Q: What surface of the target does this binder cover?

A: The target is an ImmA/IrrE family metallo-endopeptidase from Lactococcus. The 83-residue minibinder lays its first and third helices and its tail across a mostly helical surface, where aromatic side chains and leucines sit among charged residues. Every structure and outcome here is a computed prediction, and none comes from an experiment.

Q: Here is the target: MNFELKEFTNISNCYHSFNVINEEHFEAYCEYLIKEMSYYFNKTLPKGLSILNPNPLKDLPQYFYPNTIYLHIGDGLRESQVTYQLAHEMCHYFISTGIKNDSLAYFEESLCELSSHFFLRKKTKFYLNSGLIDLVEYAHYLTDYSSDELASATECDLYFSTSYYRYDRNNNKHIVKLLLPIFENNPTLWEEVPNLAEIEASTIGELLDLWKNKATAVHKKAIQEIQNIFK

And here is the starting binder: MKFKSKKQLRFALKFLLMILKEFYGVDLSVDDFDLDSFDDEEIVEQIVEIIRKKNSSLSKSYIKSFLRFGASMWDLFDDDFFD

Predicted starting complex, target first:
Amino acid sequence: MNFELKEFTNISNCYHSFNVINEEHFEAYCEYLIKEMSYYFNKTLPKGLSILNPNPLKDLPQYFYPNTIYLHIGDGLRESQVTYQLAHEMCHYFISTGIKNDSLAYFEESLCELSSHFFLRKKTKFYLNSGLIDLVEYAHYLTDYSSDELASATECDLYFSTSYYRYDRNNNKHIVKLLLPIFENNPTLWEEVPNLAEIEASTIGELLDLWKNKATAVHKKAIQEIQNIFK
Amino acid sequence: MKFKSKKQLRFALKFLLMILKEFYGVDLSVDDFDLDSFDDEEIVEQIVEIIRKKNSSLSKSYIKSFLRFGASMWDLFDDDFFD
């Protein structure tokens, strides 16, 4: 049976046999993240969004346009896992219809993966500065989930232009490692990310040029830094 | 809503106020609340009332959901998590 977040989203578990040990934790993790991401993306809180954690076993978390997200949260209901998976799919949700050219979809996937790390690290820093000693200690468990994924990535060719490279997780993680400091130094840049769905482009260079031209003046330097990565 | 101890209540309130300061600019401390003179249900209503006076756009259910979240984090920390 389904359950819902109270003000702005619907969270649905498809079965009571999906044993979410604490539905209030699941709702709170989702509400925290959705609120924070809506702020950073400069978007209104979602209306009519369904977040489902079906039992059993969907293959991967996935956003289904326009208003459905599937998660694959394990039995332990870890805050890190919820934050990681939901941030990725919420980033797709805010981009909406997505980057139009399938050969450039790897950039969207990389941004969605980046959002997982960005918001986990943001929450970690928030908890570290809380002054609540148990929460400060707990914050390290959030960081471990992100750090291990990024440490394993190896350098790869960033200029692939075929649709098959959008599923190359090593390439996407490498892009995340390069983008993360840019976004953490320029956190309002998330406001420009939904605009990528409005851009018709054939190459990554054309996409980034058009994106920079569409962006507000304060973000053009940060987008230039991103362009430099893909030269 | 019930709390297992005054320690859990204080933690849950601190957590809620931390969230509200970050996202809503509500600048309150635990000391702005009387946690000693009332039962838990009355304390929760006081929390909702004081917070809504500061920011009336915050619904009762929204405030309570983060208060419950803070209480649940306390339970996690009190028992097994740090073994």

Call the best design so far the parent sequence. The first mutant has F69→M and M73→L, both in helix 3. What happens?

A: Binder F69 rests on target A28 and Y29, and M73 on target Y138. The pair is predicted to strengthen binding and is kept. Both new side chains retain those partners, and binder Y62 gains target L5. They may simply fit better, but neither replacement can take the credit alone.

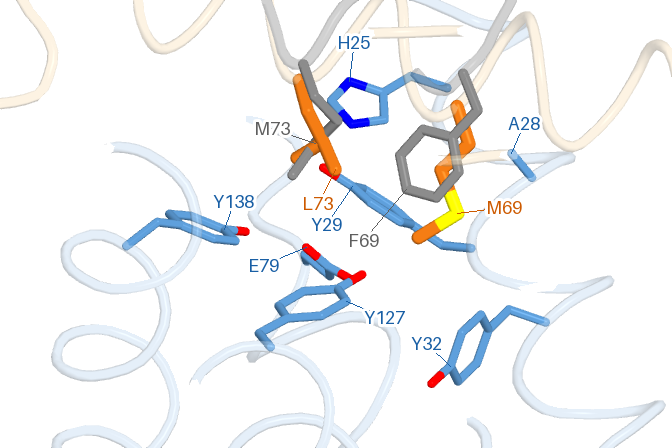
F69→M and M73→L near target A28, Y29 and Y138, with old side chains gray, new ones orange and target residues blue. Only one of the repeated predictions is pictured each time, with dashes for its possible hydrogen bonds; some don't hold up in repeat predictions, and the text doesn't count them.

Q: What about F23→E in helix 1 with F81→Y in the tail?

A: F23 touches target Y32 and E36, while F81 lies against target Y138 and Y141. The calculation strongly disfavors this mutant, so it is dropped. No reliable bound arrangement emerges. A glutamate near target E36 might be repelled, though the tail replacement could also contribute.

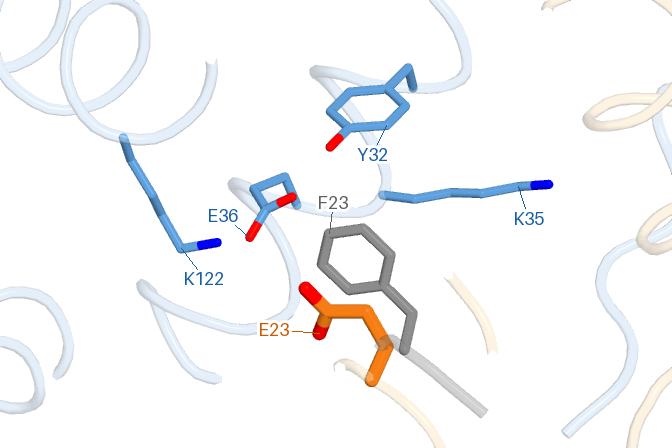
F23→E beside target Y32, K35, E36 and K122.

Q: And Y62→D in helix 3?

A: The tyrosine contacts target L5. This replacement is expected to help and joins the parent sequence. D62 forms a salt bridge with target K35, which may outweigh the like charge of nearby target E31. Binder Y24 also moves from target K35 to L5, and binder F23 reaches target M1.

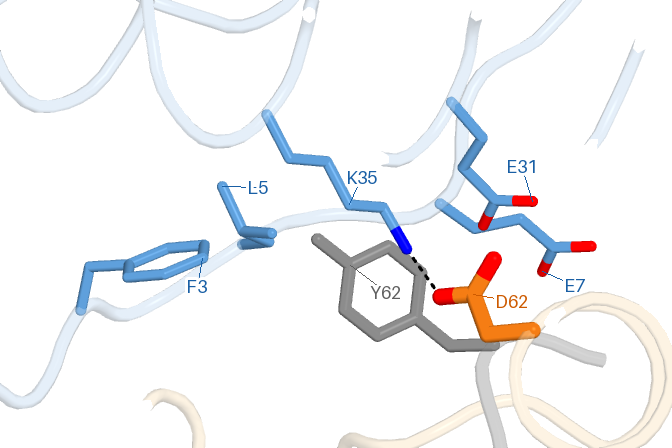
Y62→D with target L5, E31 and K35.

Q: How do E22→L and Y24→F in helix 1 fare?

A: E22 lies on target F126 and shares a backbone hydrogen bond with target N2; Y24 touches target L5. Binding is predicted to weaken greatly, and the parent sequence stands. Both replacements remove polar groups, but with no dependable model of the complex, the cause is unclear.

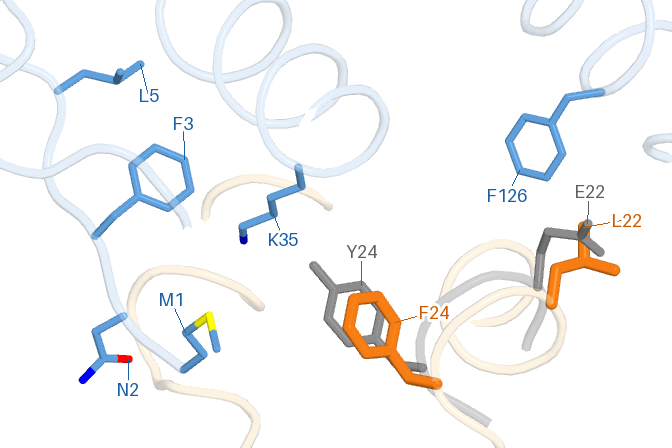
E22→L and Y24→F near target N2, L5 and F126.

Q: What if F23→L is combined with the reversal D62→Y?

A: F23 now sits among target M1, F3, Y32 and F126, with a backbone hydrogen bond to F3, and D62 pairs with target K35. Predicted binding is about unchanged, and the mutant is not adopted. L23 touches target Y32 and K35, and Y62 touches target E31. Binder E22 gains a salt bridge to target K122, although near target E36, which might offset the bridge lost at position 62.

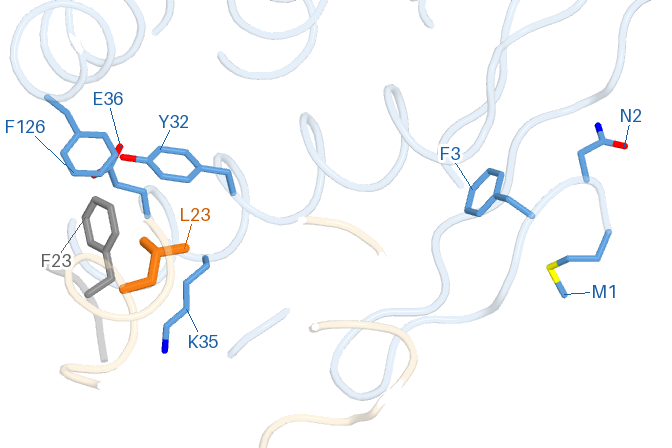
F23→L among target F3, Y32, K35 and F126.

Q: What comes of G25→L, in the loop after helix 1, with L76→V in helix 3?

A: G25 only grazes target N2, and L76 leans on target Y138. The pair is expected to hurt and is set aside. L25 settles against N2, but V76 hardly reaches target Y29 and Y138, and helix 1 loses contacts with target Y127 and Y32. Valine may be too short, although its effect is not isolated.

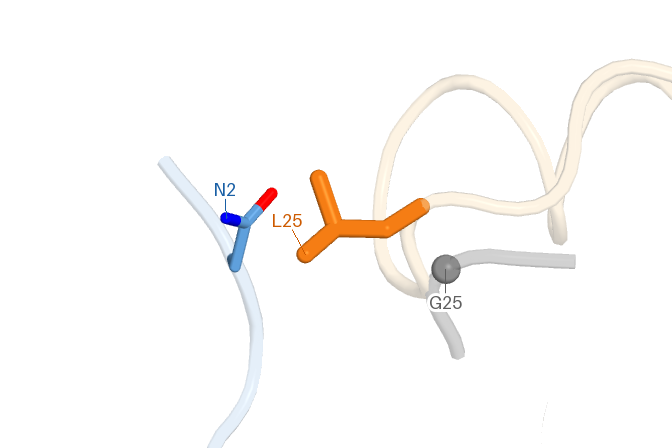
G25→L next to target N2.

Q: And F66→V in helix 3 with F82→K in the tail?

A: F66 meets target Y32, and F82 spreads over target D134, E137, Y138 and Y141. This mutant is heavily disfavored by the calculation and goes no further. The binder cannot be placed with confidence. Losing aromatic surface at either position is a plausible cause.

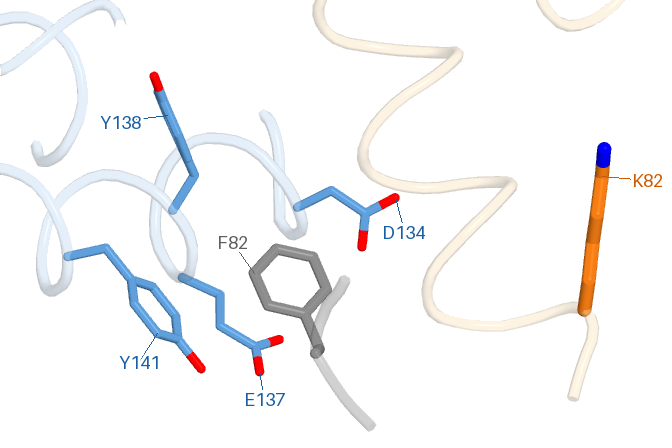
F82→K overlaid on the parent complex, near target D134, E137, Y138 and Y141.

Q: What does F23→R do by itself?

A: F23 has its contacts with target M1, F3, Y32 and F126. Arginine is predicted to weaken binding, so phenylalanine stays. R23 makes a salt bridge with target E36, and binder D75 picks up target H25, but these apparently fail to repay the ring's lost packing.

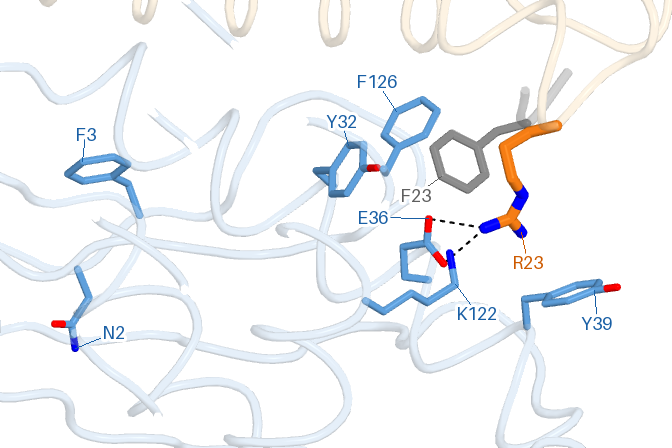
F23→R with target F3, Y32, E36 and F126.

Q: How about I19→D in helix 1?

A: The isoleucine nestles against target Y32 and F126. The calculation favors aspartate, which is carried forward. D19 keeps both neighbors and hydrogen-bonds to Y32, whose hydroxyl suits a carboxylate. The binder also shifts: F15 gains target Y32, S65 reaches target K35, and F23 trades target M1 and Y32 for Y39. The gain may come from the bond, the shift or both.

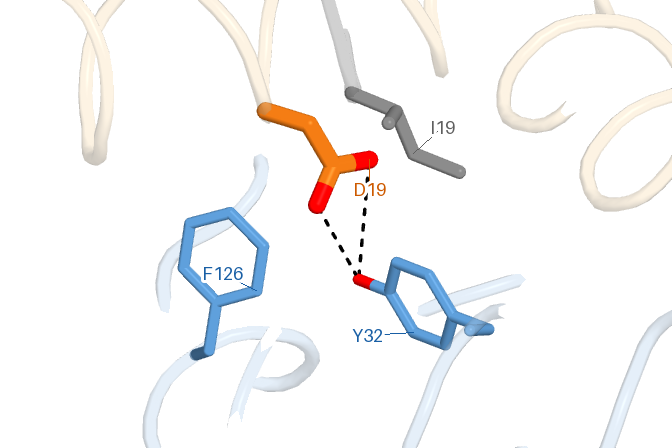
I19→D beside target Y32 and F126.

Q: What follows from R68→A in helix 3?

A: R68 forms a salt bridge with target E31. Alanine is expected to hurt badly and is discarded. The prediction settles on no trustworthy placement, so it cannot show whether the missing charge or the missing bulk matters.

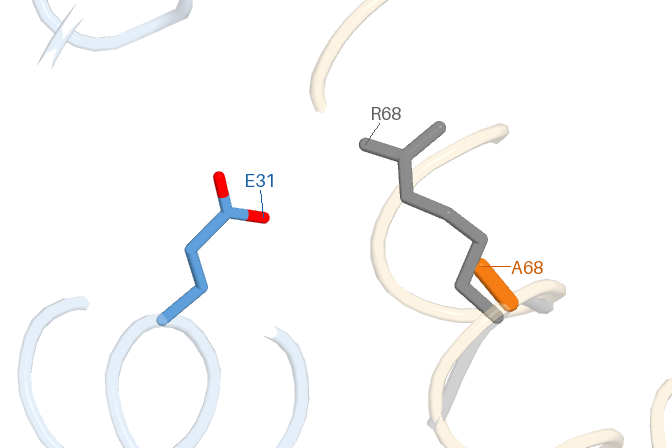
R68→A overlaid on the parent complex, beside target E31.

Q: And K60→R with S65→I, in the same helix?

A: K60 has no lasting contact with the target, while S65 hydrogen-bonds to target E31 and touches K35. Together the replacements are predicted to strengthen binding, and both enter the parent sequence. I65 lies against E31 and K35, perhaps along their hydrocarbon stems, and binder F23 gains target Y40. R60 still has no steady partner, so I65 seems the likelier contributor, but no mutant separates them.

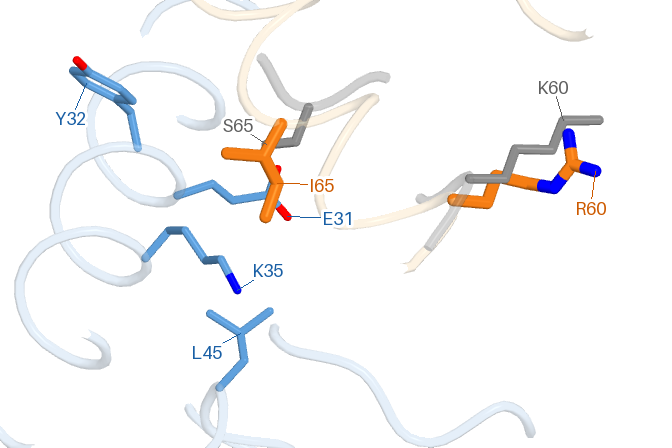
K60→R and S65→I with target E31, Y32, K35 and L45.

Q: What about D19→E together with R68→L?

A: D19 hydrogen-bonds to target Y32 and touches F126; R68 contacts target A28 and pairs with E31. The calculation disfavors this mutant by a wide margin, and it is not kept. E19 preserves the aspartate's contacts, and L68 meets target F3 and A28. The salt bridge goes, and binder F23 loses target Y39 and Y40, so a disturbed fit of helix 1 may contribute.

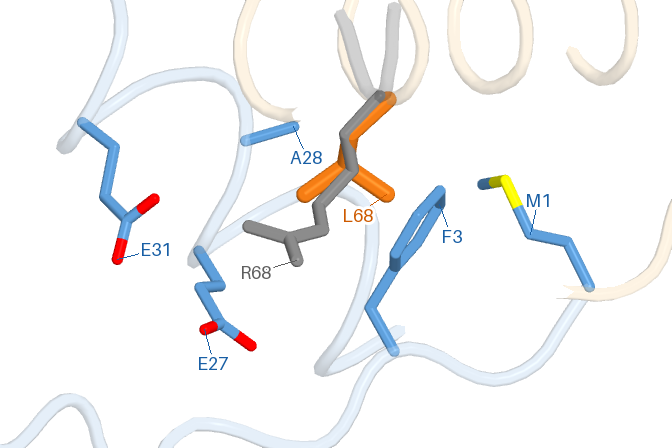
R68→L near target F3, A28 and E31.

Q: How does F82→Y fare in the tail?

A: F82 covers target D134, E137, Y138 and Y141. Tyrosine is expected neither to help nor to hurt appreciably, so F82 remains. Y82 holds no steady contact, and binder F81 lets go of target Y138 and Y141. The tail may therefore matter less than its contacts suggest.

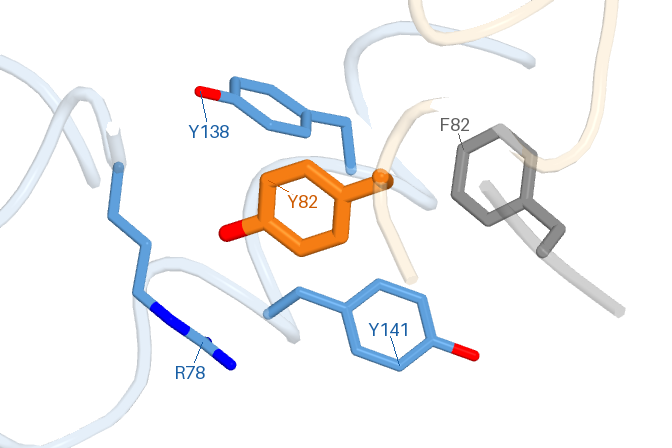
F82→Y near target R78, Y138 and Y141, with the parent binder overlaid on the mutant complex.

Q: And R68→V?

A: The arginine touches target A28 and bridges to target E31. The calculation has no real preference, and the parent sequence is retained. V68 just brushes A28, while binder S72 gains a hydrogen bond to target H25 involving the backbone. The salt bridge thus looks dispensable, and the contacts do not explain why alanine fares so much worse.

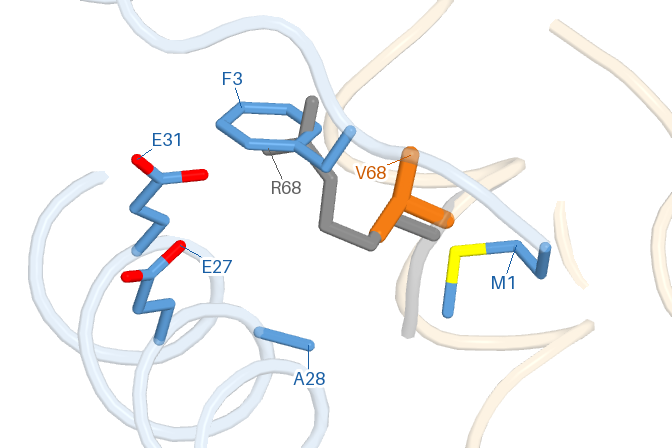
R68→V beside target E27, A28 and E31.

Q: What happens with M69→H in helix 3?

A: M69 is tucked among target A28, Y29, Y32 and E79. Histidine is predicted to weaken binding and is passed over. It touches Y29 and Y32 and hydrogen-bonds to target E79, Y127 and the backbone of A28. Those bonds may not cover the cost of stripping water from a polar ring, in a spot that seems to prefer flexible methionine.

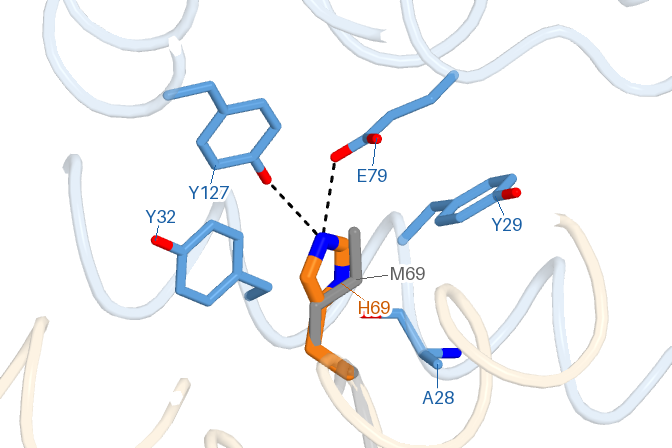
M69→H among target A28, Y29, Y32, E79 and Y127.

Q: What about F11→A in helix 1?

A: F11 presses on target L132. The replacement is expected to hurt severely, so F11 stays. Alanine has no stable contact, binder K14 also loses L132, and binder F15 slips from target Y127 and L135 toward F126. The large ring probably holds this end of the helix in place.

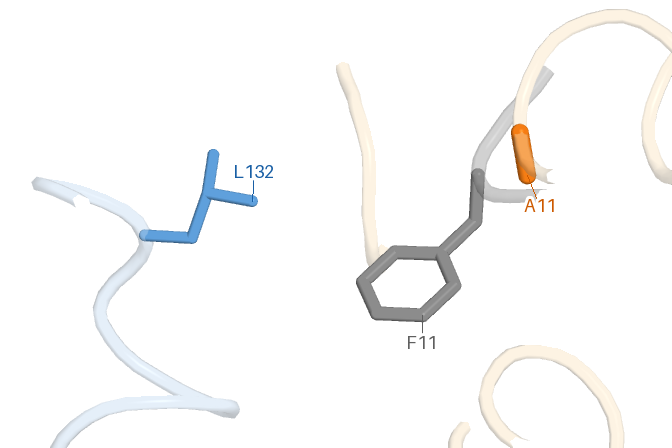
F11→A next to target L132.

Q: And F66→I with the reversal L73→M, both in helix 3?

A: F66 lies against target Y32 and K35, and L73 against target Y138. The calculation disfavors the pair, which is left behind. Both positions keep their partners, but binder M18, D19 and F23 lose packing with target L135, Y32 and Y39, respectively. Altered shapes on helix 3 may unsettle helix 1.

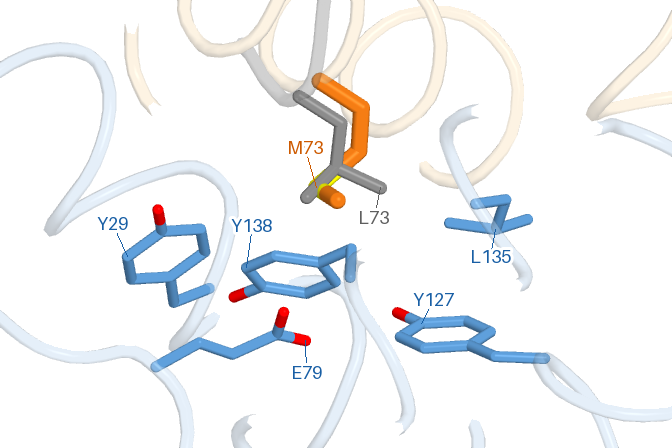
L73→M near target Y29, Y127, L135 and Y138.

Q: What do D62→S and L76→E do in that helix?

A: D62 has its salt bridge with target K35, and L76 rests on target Y138. Binding is predicted to weaken sharply, leaving the parent sequence in place. S62 hydrogen-bonds to K35, while E76 leaves Y138 to touch target H25 and hydrogen-bond to Y29. Binder M69 also loses target A28. The new bonds seem poor substitutes, though either replacement could be responsible.

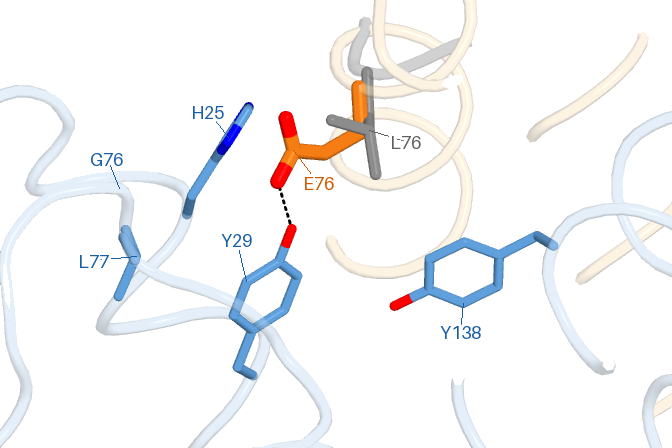
L76→E with target H25, Y29 and Y138.

Q: Which design comes out best overall?

A: It carries I19→D, K60→R, Y62→D, S65→I, F69→M and M73→L. The calculation strongly favors it over the start, and its predicted interface is confident.

Its sequence is: MKFKSKKQLRFALKFLLMDLKEFYGVDLSVDDFDLDSFDDEEIVEQIVEIIRKKNSSLSRSDIKIFLRMGASLWDLFDDDFFD

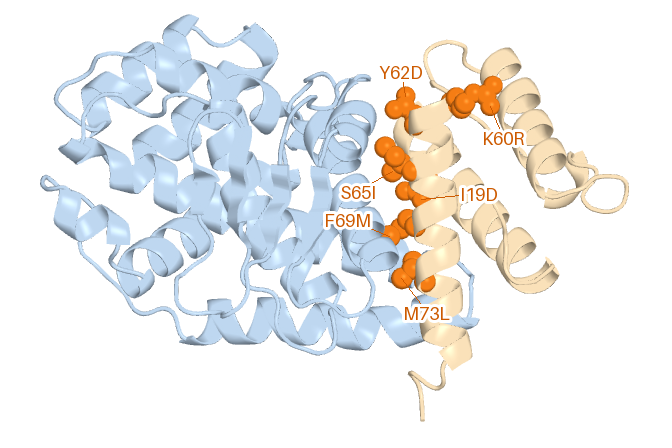
The whole final complex, with the target pale blue, the binder pale orange and side chains that differ from the start as orange spheres.

Q: So what does this target want from a binder?

A: The predictions favor broad nonpolar packing with a few well-placed polar groups. On helix 1, that means phenylalanine at 11 against target L132, phenylalanine at 23 against target Y39, Y40 and F126, and aspartate at 19 bonding to target Y32. On helix 3, they favor aspartate at 62 near target K35 and methionine at 69 among target A28, Y29 and Y32. Binder I65 and F66 near target K35, and L73 and L76 on target Y138, also look useful, though that evidence comes from paired replacements.

Position 68 accepts arginine or valine but is predicted to suffer with alanine, and position 82 tolerates phenylalanine or tyrosine. The calculations argue against trimming F11 to alanine, putting a charge at 23 or placing histidine at 69. Extra hydrogen bonds or salt bridges are not expected to help when they cost good packing.